# Nanobody mutants against a HicB family antitoxin

The target is a type II toxin-antitoxin system HicB family antitoxin from Actinomycetota, possibly a single domain of it.

Target sequence: MFDVVIVAESEGGYSVFVPELPSVATQGETIEEARTNAQEAIEGYLEVMHEDGLPIPSVHRDRVAVHAA

Starting nanobody, numbered sequentially along the chain: QVQLVESGGGLVQAGDSLRLSCAASGRTSRLFAMAWFRQAPGKEREFVAAILAYRGRTYYADSVRGRFTISKDNAKNTVNLRMNSLKSEDTAIYYCAASDLFVLHNPDLAKYYDYWGQGTQVTVSS

Backbone model:
Amino acid sequence: MFDVVIVAESEGGYSVFVPELPSVATQGETIEEARTNAQEAIEGYLEVMHEDGLPIPSVHRDRVAVHAA
Amino acid sequence: QVQLVESGGGLVQAGDSLRLSCAASGRTSRLFAMAWFRQAPGKEREFVAAILAYRGRTYYADSVRGRFTISKDNAKNTVNLRMNSLKSEDTAIYYCAASDLFVLHNPDLAKYYDYWGQGTQVTVSS
Repeated sequence: MFDVVIVAESEGGYSVFVPELPSVATQGETIEEARTNAQEAIEGYLEVMHEDGLPIPSVHRDRVAVHAA
Repeated sequence: QVQLVESGGGLVQAGDSLRLSCAASGRTSRLFAMAWFRQAPGKEREFVAAILAYRGRTYYADSVRGRFTISKDNAKNTVNLRMNSLKSEDTAIYYCAASDLFVLHNPDLAKYYDYWGQGTQVTVSS
């Protein structure tokens, strides 16, 4: 399971980011298409990294406090 | 850091063929896509063709499909664009672009390419 972030674009359509795999990018015209495209893109990226013998970069998540007005 | 250098542009007549080359140097091991875009005077930059690391998939704009062929020489990190049956509408500056993002579905979007060459002029006279 990989987290995906789907962002509506002002020009239409949806961009997809995969926080655990920051090199993966895709989009779709609907949220459902974006999700389907994300699954295919994640699987393809993992295939290429495996075939090339490249390690999946490690990802660290953190939280930072910000000053609220 | 990746540098891209295009070559092969020139002046040709309609119906002629031309081959563009793009040599990539620097940290090229993480490039997942290479593409050609073009920009004619007074027009927006438009996608021409792309080739992916993923299974060597290729993508073409409808306006060039069947006439242009993109290919990659992995040993030299060089991408070529063979342009057959050139038309006056193909006159433009051709830019090589590369991406370290894995982009399977929308390799035609310029926003995914962070590395760009300086361009090579192709002029097709009627």

All structures here are predicted, and every binding outcome is computed from their interfaces rather than measured.

## CDR3 and the target's helix and strand

If the binder is given D100Q/H105R, it is predicted to bind the target worse. In CDR3, H105 hydrogen-bonds to target T26 and E40 and rests against target N37 and E40. Arginine forms a salt bridge with E40 and a hydrogen bond to N37 but loses T26, while binder position 100 only grazes target S23 in either form. Arginine may be too long for this site, though the two mutations are not separated. The starting design remains the running best.

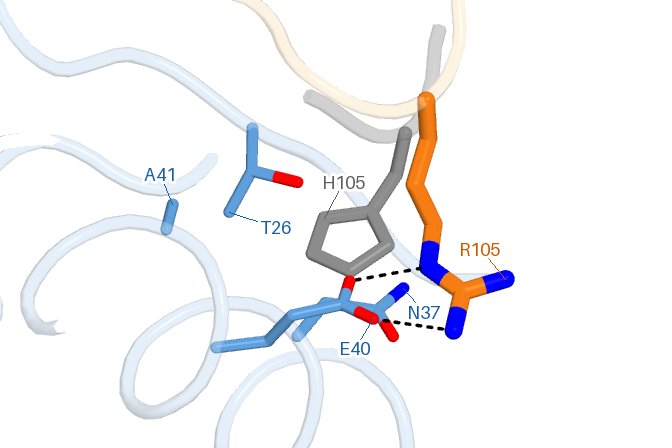
H105R near target T26, N37, E40 and A41, with the old side chain in gray, the new one in orange and target residues in blue. In every panel, a dashed line is a polar contact in that particular model; the discussion ignores those that don't recur across predictions.

F102L is expected to disfavor complex formation. Binder F102, also in CDR3, lays its ring against target V24, A41, G44 and Y45, while its backbone hydrogen-bonds to the backbone of target S23 and A25. Leucine keeps G44, Y45 and the S23 bond and loses the rest. It is still hydrophobic, but probably lacks the broad, flat surface needed to span the gap between the target's loop and helix.

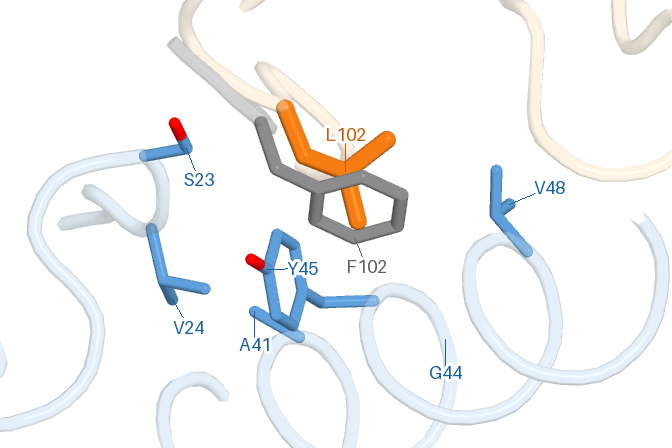
F102L among target S23, V24, A41, G44, Y45 and V48.

For the R57Y/Y112T mutant, predicted binding is about the same as for the running best. Binder Y112 lies against target A25 and hydrogen-bonds to target Q27, and threonine does neither. In CDR2, position 57 gives up a faint contact with target E40, and binder F102 also loses its backbone bond to A25. These contacts seem dispensable here, but the mutations bring no gain and are not kept.

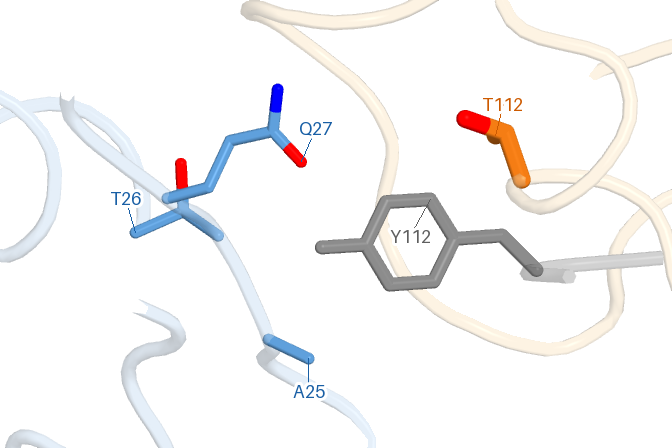
Y112T beside target A25, T26 and Q27.

Introducing H105Y is predicted to lower binding to the target. Tyrosine still lies against target N37 and E40 and hydrogen-bonds to E40, but the bond to target T26 disappears. As with arginine, a side chain larger than histidine seems to fit poorly between the target's strand and helix.

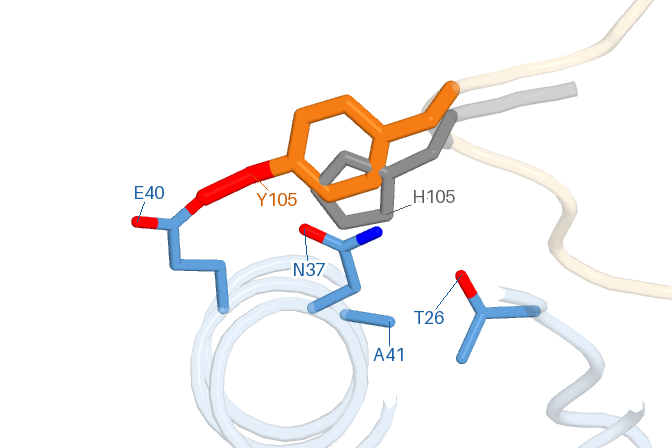
H105Y with target T26, N37, E40 and A41.

If the binder is given L104A, it is expected to bind far worse. In CDR3, L104 covers E40 and A41 on the target helix. Alanine reaches only A41, and the neighboring binder H105 no longer rests against E40. Leucine probably both buries the helix surface and helps position the residue next to it.

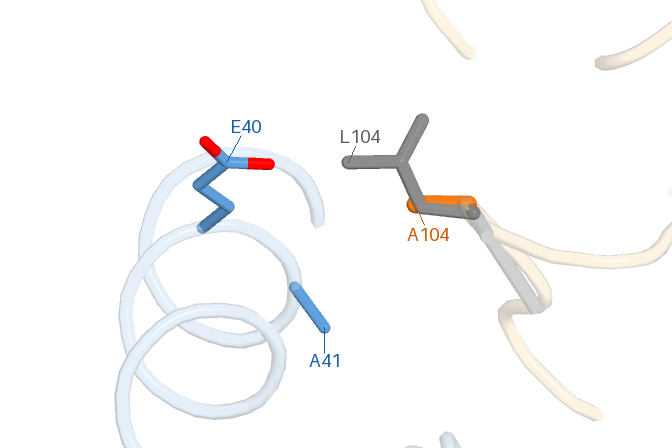
L104A facing target E40 and A41.

L101I/V103L is predicted to leave complex formation essentially unaffected. Binder position 101 stays against target S23, while position 103 loses a marginal contact with target A25. The backbone bond to A25 passes from binder F102 to the side chain of binder N106, and both N106 and binder Y112 let go of target Q27. The loop appears to tolerate these conservative hydrophobic swaps, and the running best is unchanged.

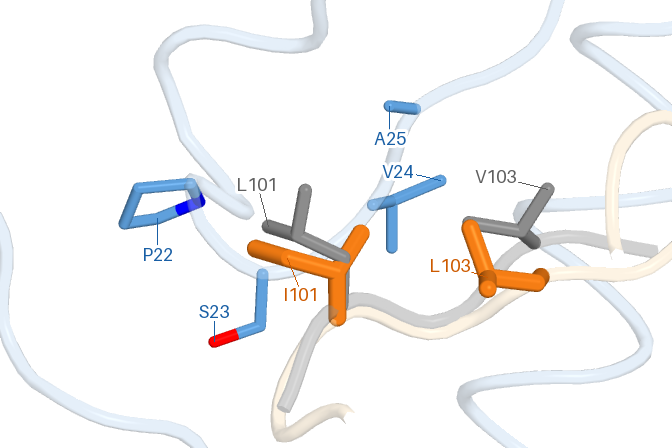
L101I/V103L along target P22, S23, V24 and A25.

For the R55K/L104Y mutant, the interface is predicted to bind worse. Lysine in CDR2 preserves the salt bridge with target E47, and tyrosine covers target E40 and A41 as leucine does. Binder H105 shifts, gaining a hydrogen bond to target N37 and no longer lying against E40. The bulkier ring may disturb its neighbor, but these similar contacts do not reveal which mutation is responsible.

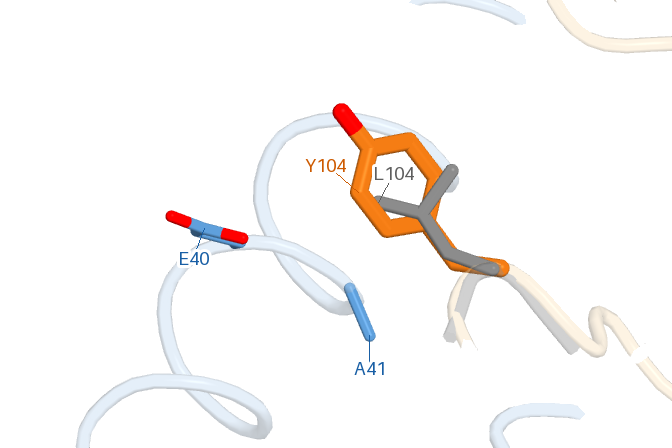
L104Y facing target E40 and A41.

## The CDR3 segment around position 102

Introducing F102Y is predicted to lower binding sharply. The complex can no longer be modelled reliably, so there are no new contacts to examine. Only a hydroxyl has been added to the ring that sits among target V24, A41, G44 and Y45, which suggests a snug, largely nonpolar site with little room or no partner for that group.

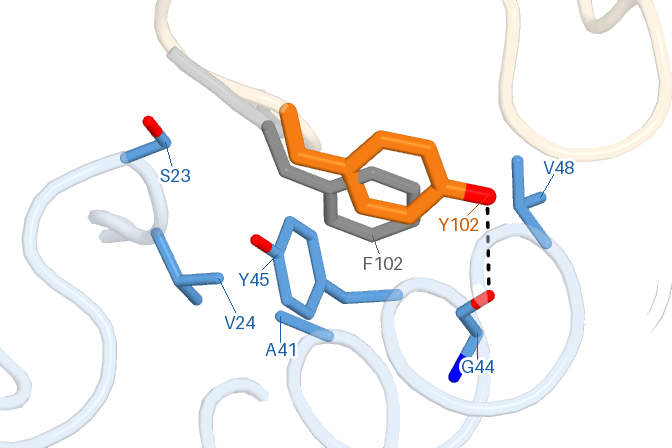
F102Y with target S23, V24, A41, G44, Y45 and V48.

If the binder is given L101V/F102Q, it is predicted to bind worse. Valine touches target A25 as well as S23. Glutamine keeps both backbone bonds and the contacts with target V24 and Y45, but loses A41 and G44. Elsewhere, binder A53 meets target V48 and binder R57 forms a salt bridge with target E40. These additions apparently cannot make up for replacing the nonpolar ring with an amide, although the valine may share the blame.

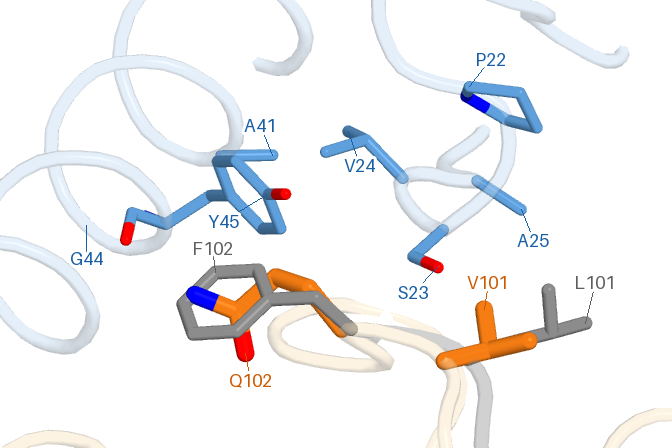
L101V/F102Q with target P22, S23, V24, A25, A41, G44 and Y45.

L101P/F102Q is expected to disfavor complex formation strongly, and the binder finds no dependable placement on the target. The previous mutant has the same glutamine and still docks, so the further decline points to proline at 101. Its rigid backbone may distort the segment that pairs with target S23 and A25.

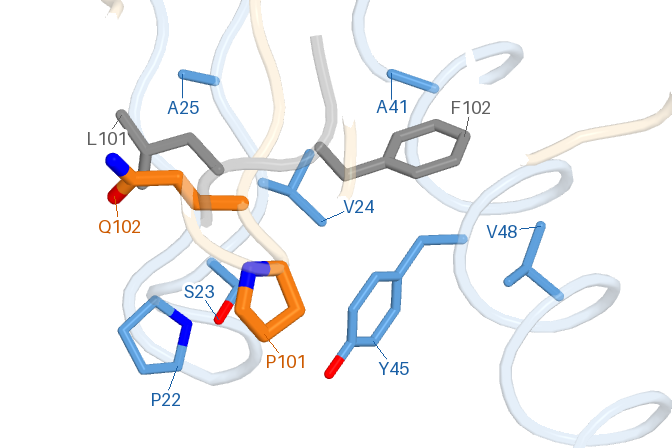
L101P/F102Q laid onto the earlier design's pose, with target P22, S23, V24, A25, A41, Y45 and V48.

For the F102E/N106D/L109I mutant, predicted binding is far worse, and the geometry of the complex is uncertain. Glutamate would put a charge in the hydrophobic site of binder F102, and both new acids would approach a target face that already carries E40. Binder N106 had rested against target Q27, which binder L109 only brushed. Charge burial is a plausible cause, but none of these CDR3 mutations is tested alone.

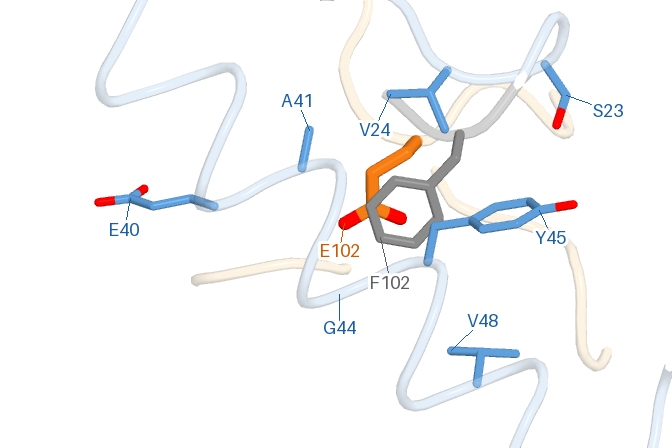
F102E with target S23, V24, E40, A41, G44, Y45 and V48.

## CDR1, CDR2 and the flanks of CDR3

Introducing R55G/D100E/K111E is expected to lower binding. Glycine removes the salt bridge with target E47, position 111 in CDR3 loses light contacts with target S15 and Q27, and position 100 stays barely within reach of target S23. Binder Y54 picks up a hydrogen bond to E47 and binder R57 pairs with target E40. Even so, a more negative binder may be a poor match for this acidic target.

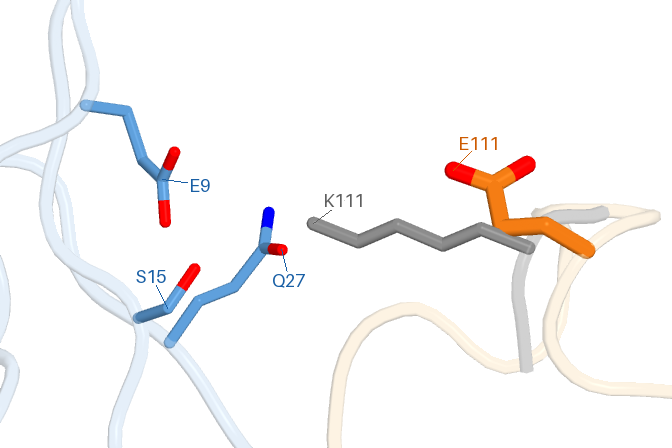
K111E near target E9, S15 and Q27.

If the binder is given A33N, it is predicted to bind better. Neither alanine nor asparagine at this CDR1 position makes a lasting contact with the target, and the only other difference is that binder F102 moves off target V24. The contacts do not explain the gain, which might come from the shape of the binder's own loops. This mutant becomes the running best.

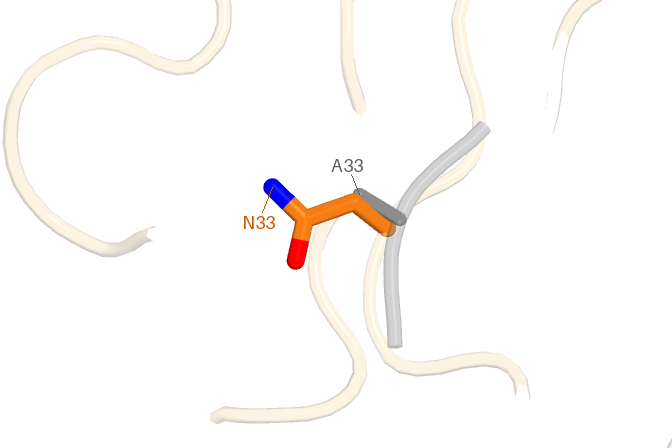
A33N, with no target residue close enough to be drawn.

R30Y/N106F, added to A33N, is expected to favor complex formation. In CDR1, R30 has no stable partner, whereas tyrosine settles against target M49 and L54. In CDR3, phenylalanine takes over the contact with target Q27. Binder K111 gains a hydrogen bond to Q27, and binder H105 loses its bond to target T26, so that bond is not essential. The rings probably bury more surface at both edges of the interface, though their separate effects are unknown. Both are carried forward.

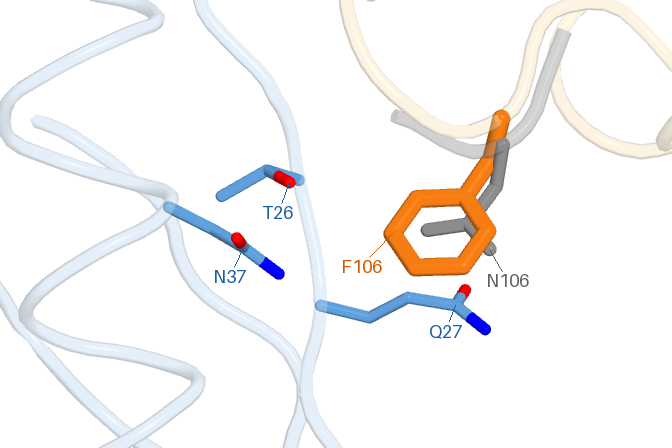
N106F beside target T26, Q27 and N37.

For the S29R/A53Q/H105Q mutant, the interface is predicted to bind better than the running best. In CDR1, arginine lies against target L54, which serine hardly reaches. In CDR2, Q53 turns a glancing contact with target V48 into a firm one and hydrogen-bonds to target D52. Binder Q105 no longer rests against target E40 but keeps the hydrogen bond to it, restores the bond to target T26 and adds one to the backbone of target N37. A flexible, neutral amide seems well suited to this polar site. The gain belongs to the three mutations together, and all enter the running best.

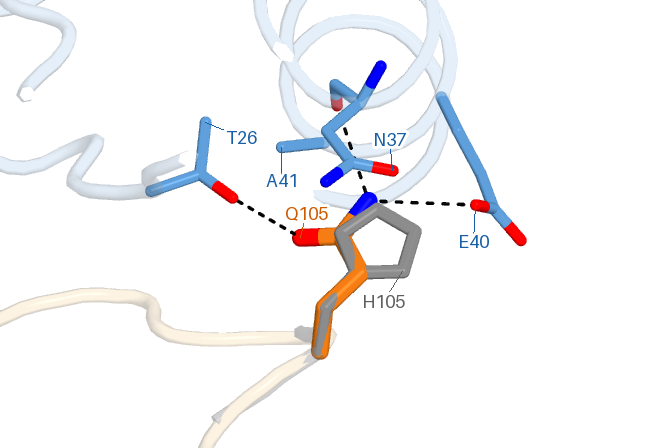
H105Q among target T26, N37, E40 and A41.

## The binder surface around position 32

Introducing F32S/Y54M/Q105T is predicted to lower binding greatly, leaving no trustworthy model of the complex. In the running best, F32 in CDR1 covers target Y45, V48 and M49, and Y54 in CDR2 covers target G44, E47 and V48. The mutant removes both rings from the target helix, and threonine is probably too short to reproduce the hydrogen bonds of binder Q105. Any of these losses could contribute.

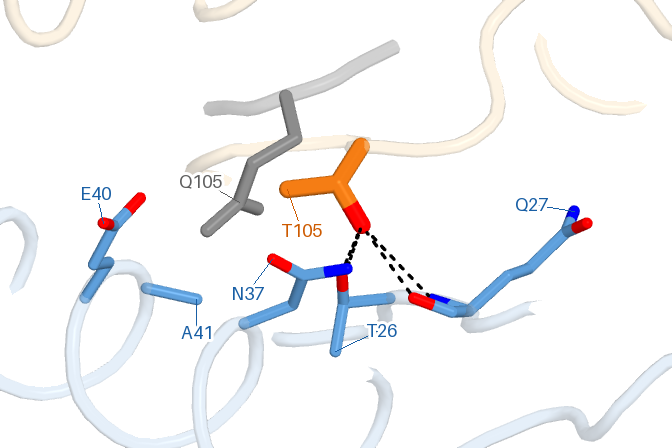
Q105T with target T26, Q27, N37, E40 and A41.

If the binder is given F32G/Y112S, it is expected to bind far worse, and again no reliable docking emerges. Glycine leaves nothing to cover target Y45, V48 and M49, and serine removes the tyrosine that meets target A25 and Q27. Since Y112T was tolerated in an earlier mutant, the loss of F32 is the likelier cause, though it is not isolated.

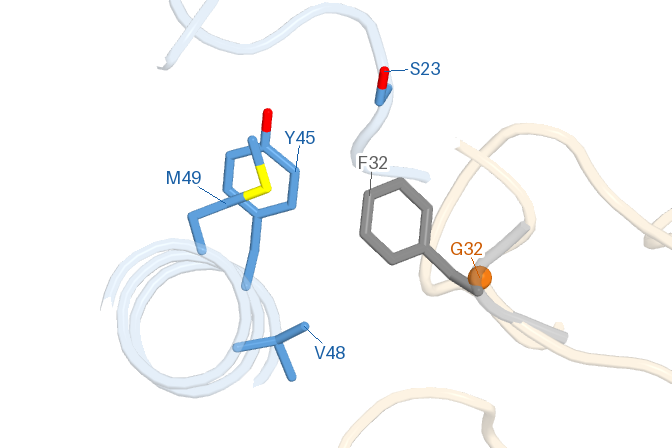
F32G laid onto the earlier design's pose, with target S23, Y45, V48 and M49.

F32L/R55K/F106Y is predicted to disfavor complex formation. Leucine holds on to target Y45 but loses V48 and M49. Lysine only skims target E47 where arginine made a salt bridge, and position 106 stays against target Q27. Reduced hydrophobic cover and the lost charge pair could both account for the decline, and the mutations are not kept.

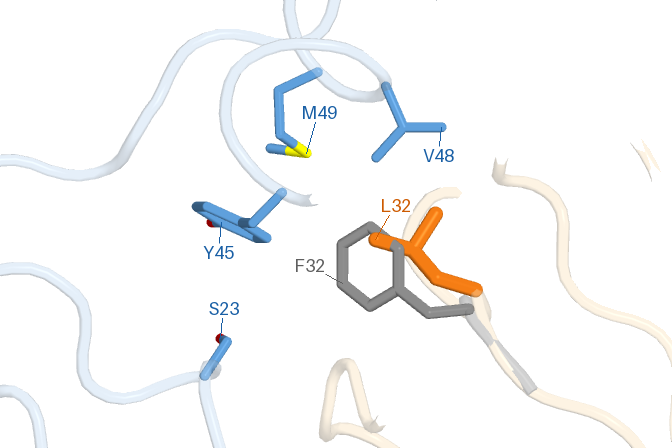
F32L facing target S23, Y45, V48 and M49.

## What the target asks of a binder

The best design overall carries S29R/R30Y/A33N/A53Q/H105Q/N106F. It is predicted to bind far better than the starting nanobody, with a confidently modelled interface.

Final sequence: QVQLVESGGGLVQAGDSLRLSCAASGRTRYLFNMAWFRQAPGKEREFVAAILQYRGRTYYADSVRGRFTISKDNAKNTVNLRMNSLKSEDTAIYYCAASDLFVLQFPDLAKYYDYWGQGTQVTVSS

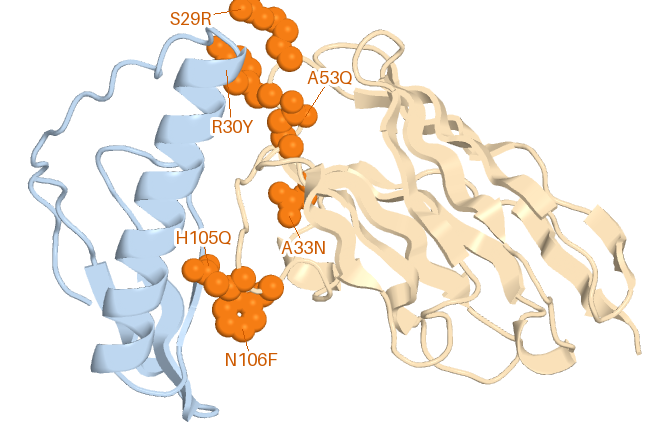
The whole final complex, with the target in pale blue, the binder in pale orange and the side chains that differ from the start as orange spheres.

The predictions favor hydrophobic cover of the target helix from E40 to M49. Binder F102 sits against target A41, G44, Y45 and V48 while its backbone pairs with target S23 and A25, and binder L104 covers target E40 and A41. Single mutations give the clearest support for these two residues. Binder F32 and Y54 cover the helix farther along, with evidence only from combined mutants.

Around this core, the predictions favor a neutral, medium-sized hydrogen-bonding residue at binder position 105, such as glutamine, between target T26, N37 and E40. Arginine at binder position 55 pairs with target E47, and every mutant replacing it fares worse, always alongside other changes. The favored combinations also extend the edges, with binder R29 and Y30 on target L54, binder Q53 on target V48 and D52, and binder F106 on target Q27. Binder N33 is favored without touching the target.

The predictions disfavor smaller, polar or charged replacements for F102, including even tyrosine, as well as proline at 101, alanine at 104 and large side chains at 105. Shrinking F32 and adding acidic residues also accompany weaker predicted binding. Conservative swaps at binder positions 101 and 103, and the changes tried together at 57 and 112, appear tolerated.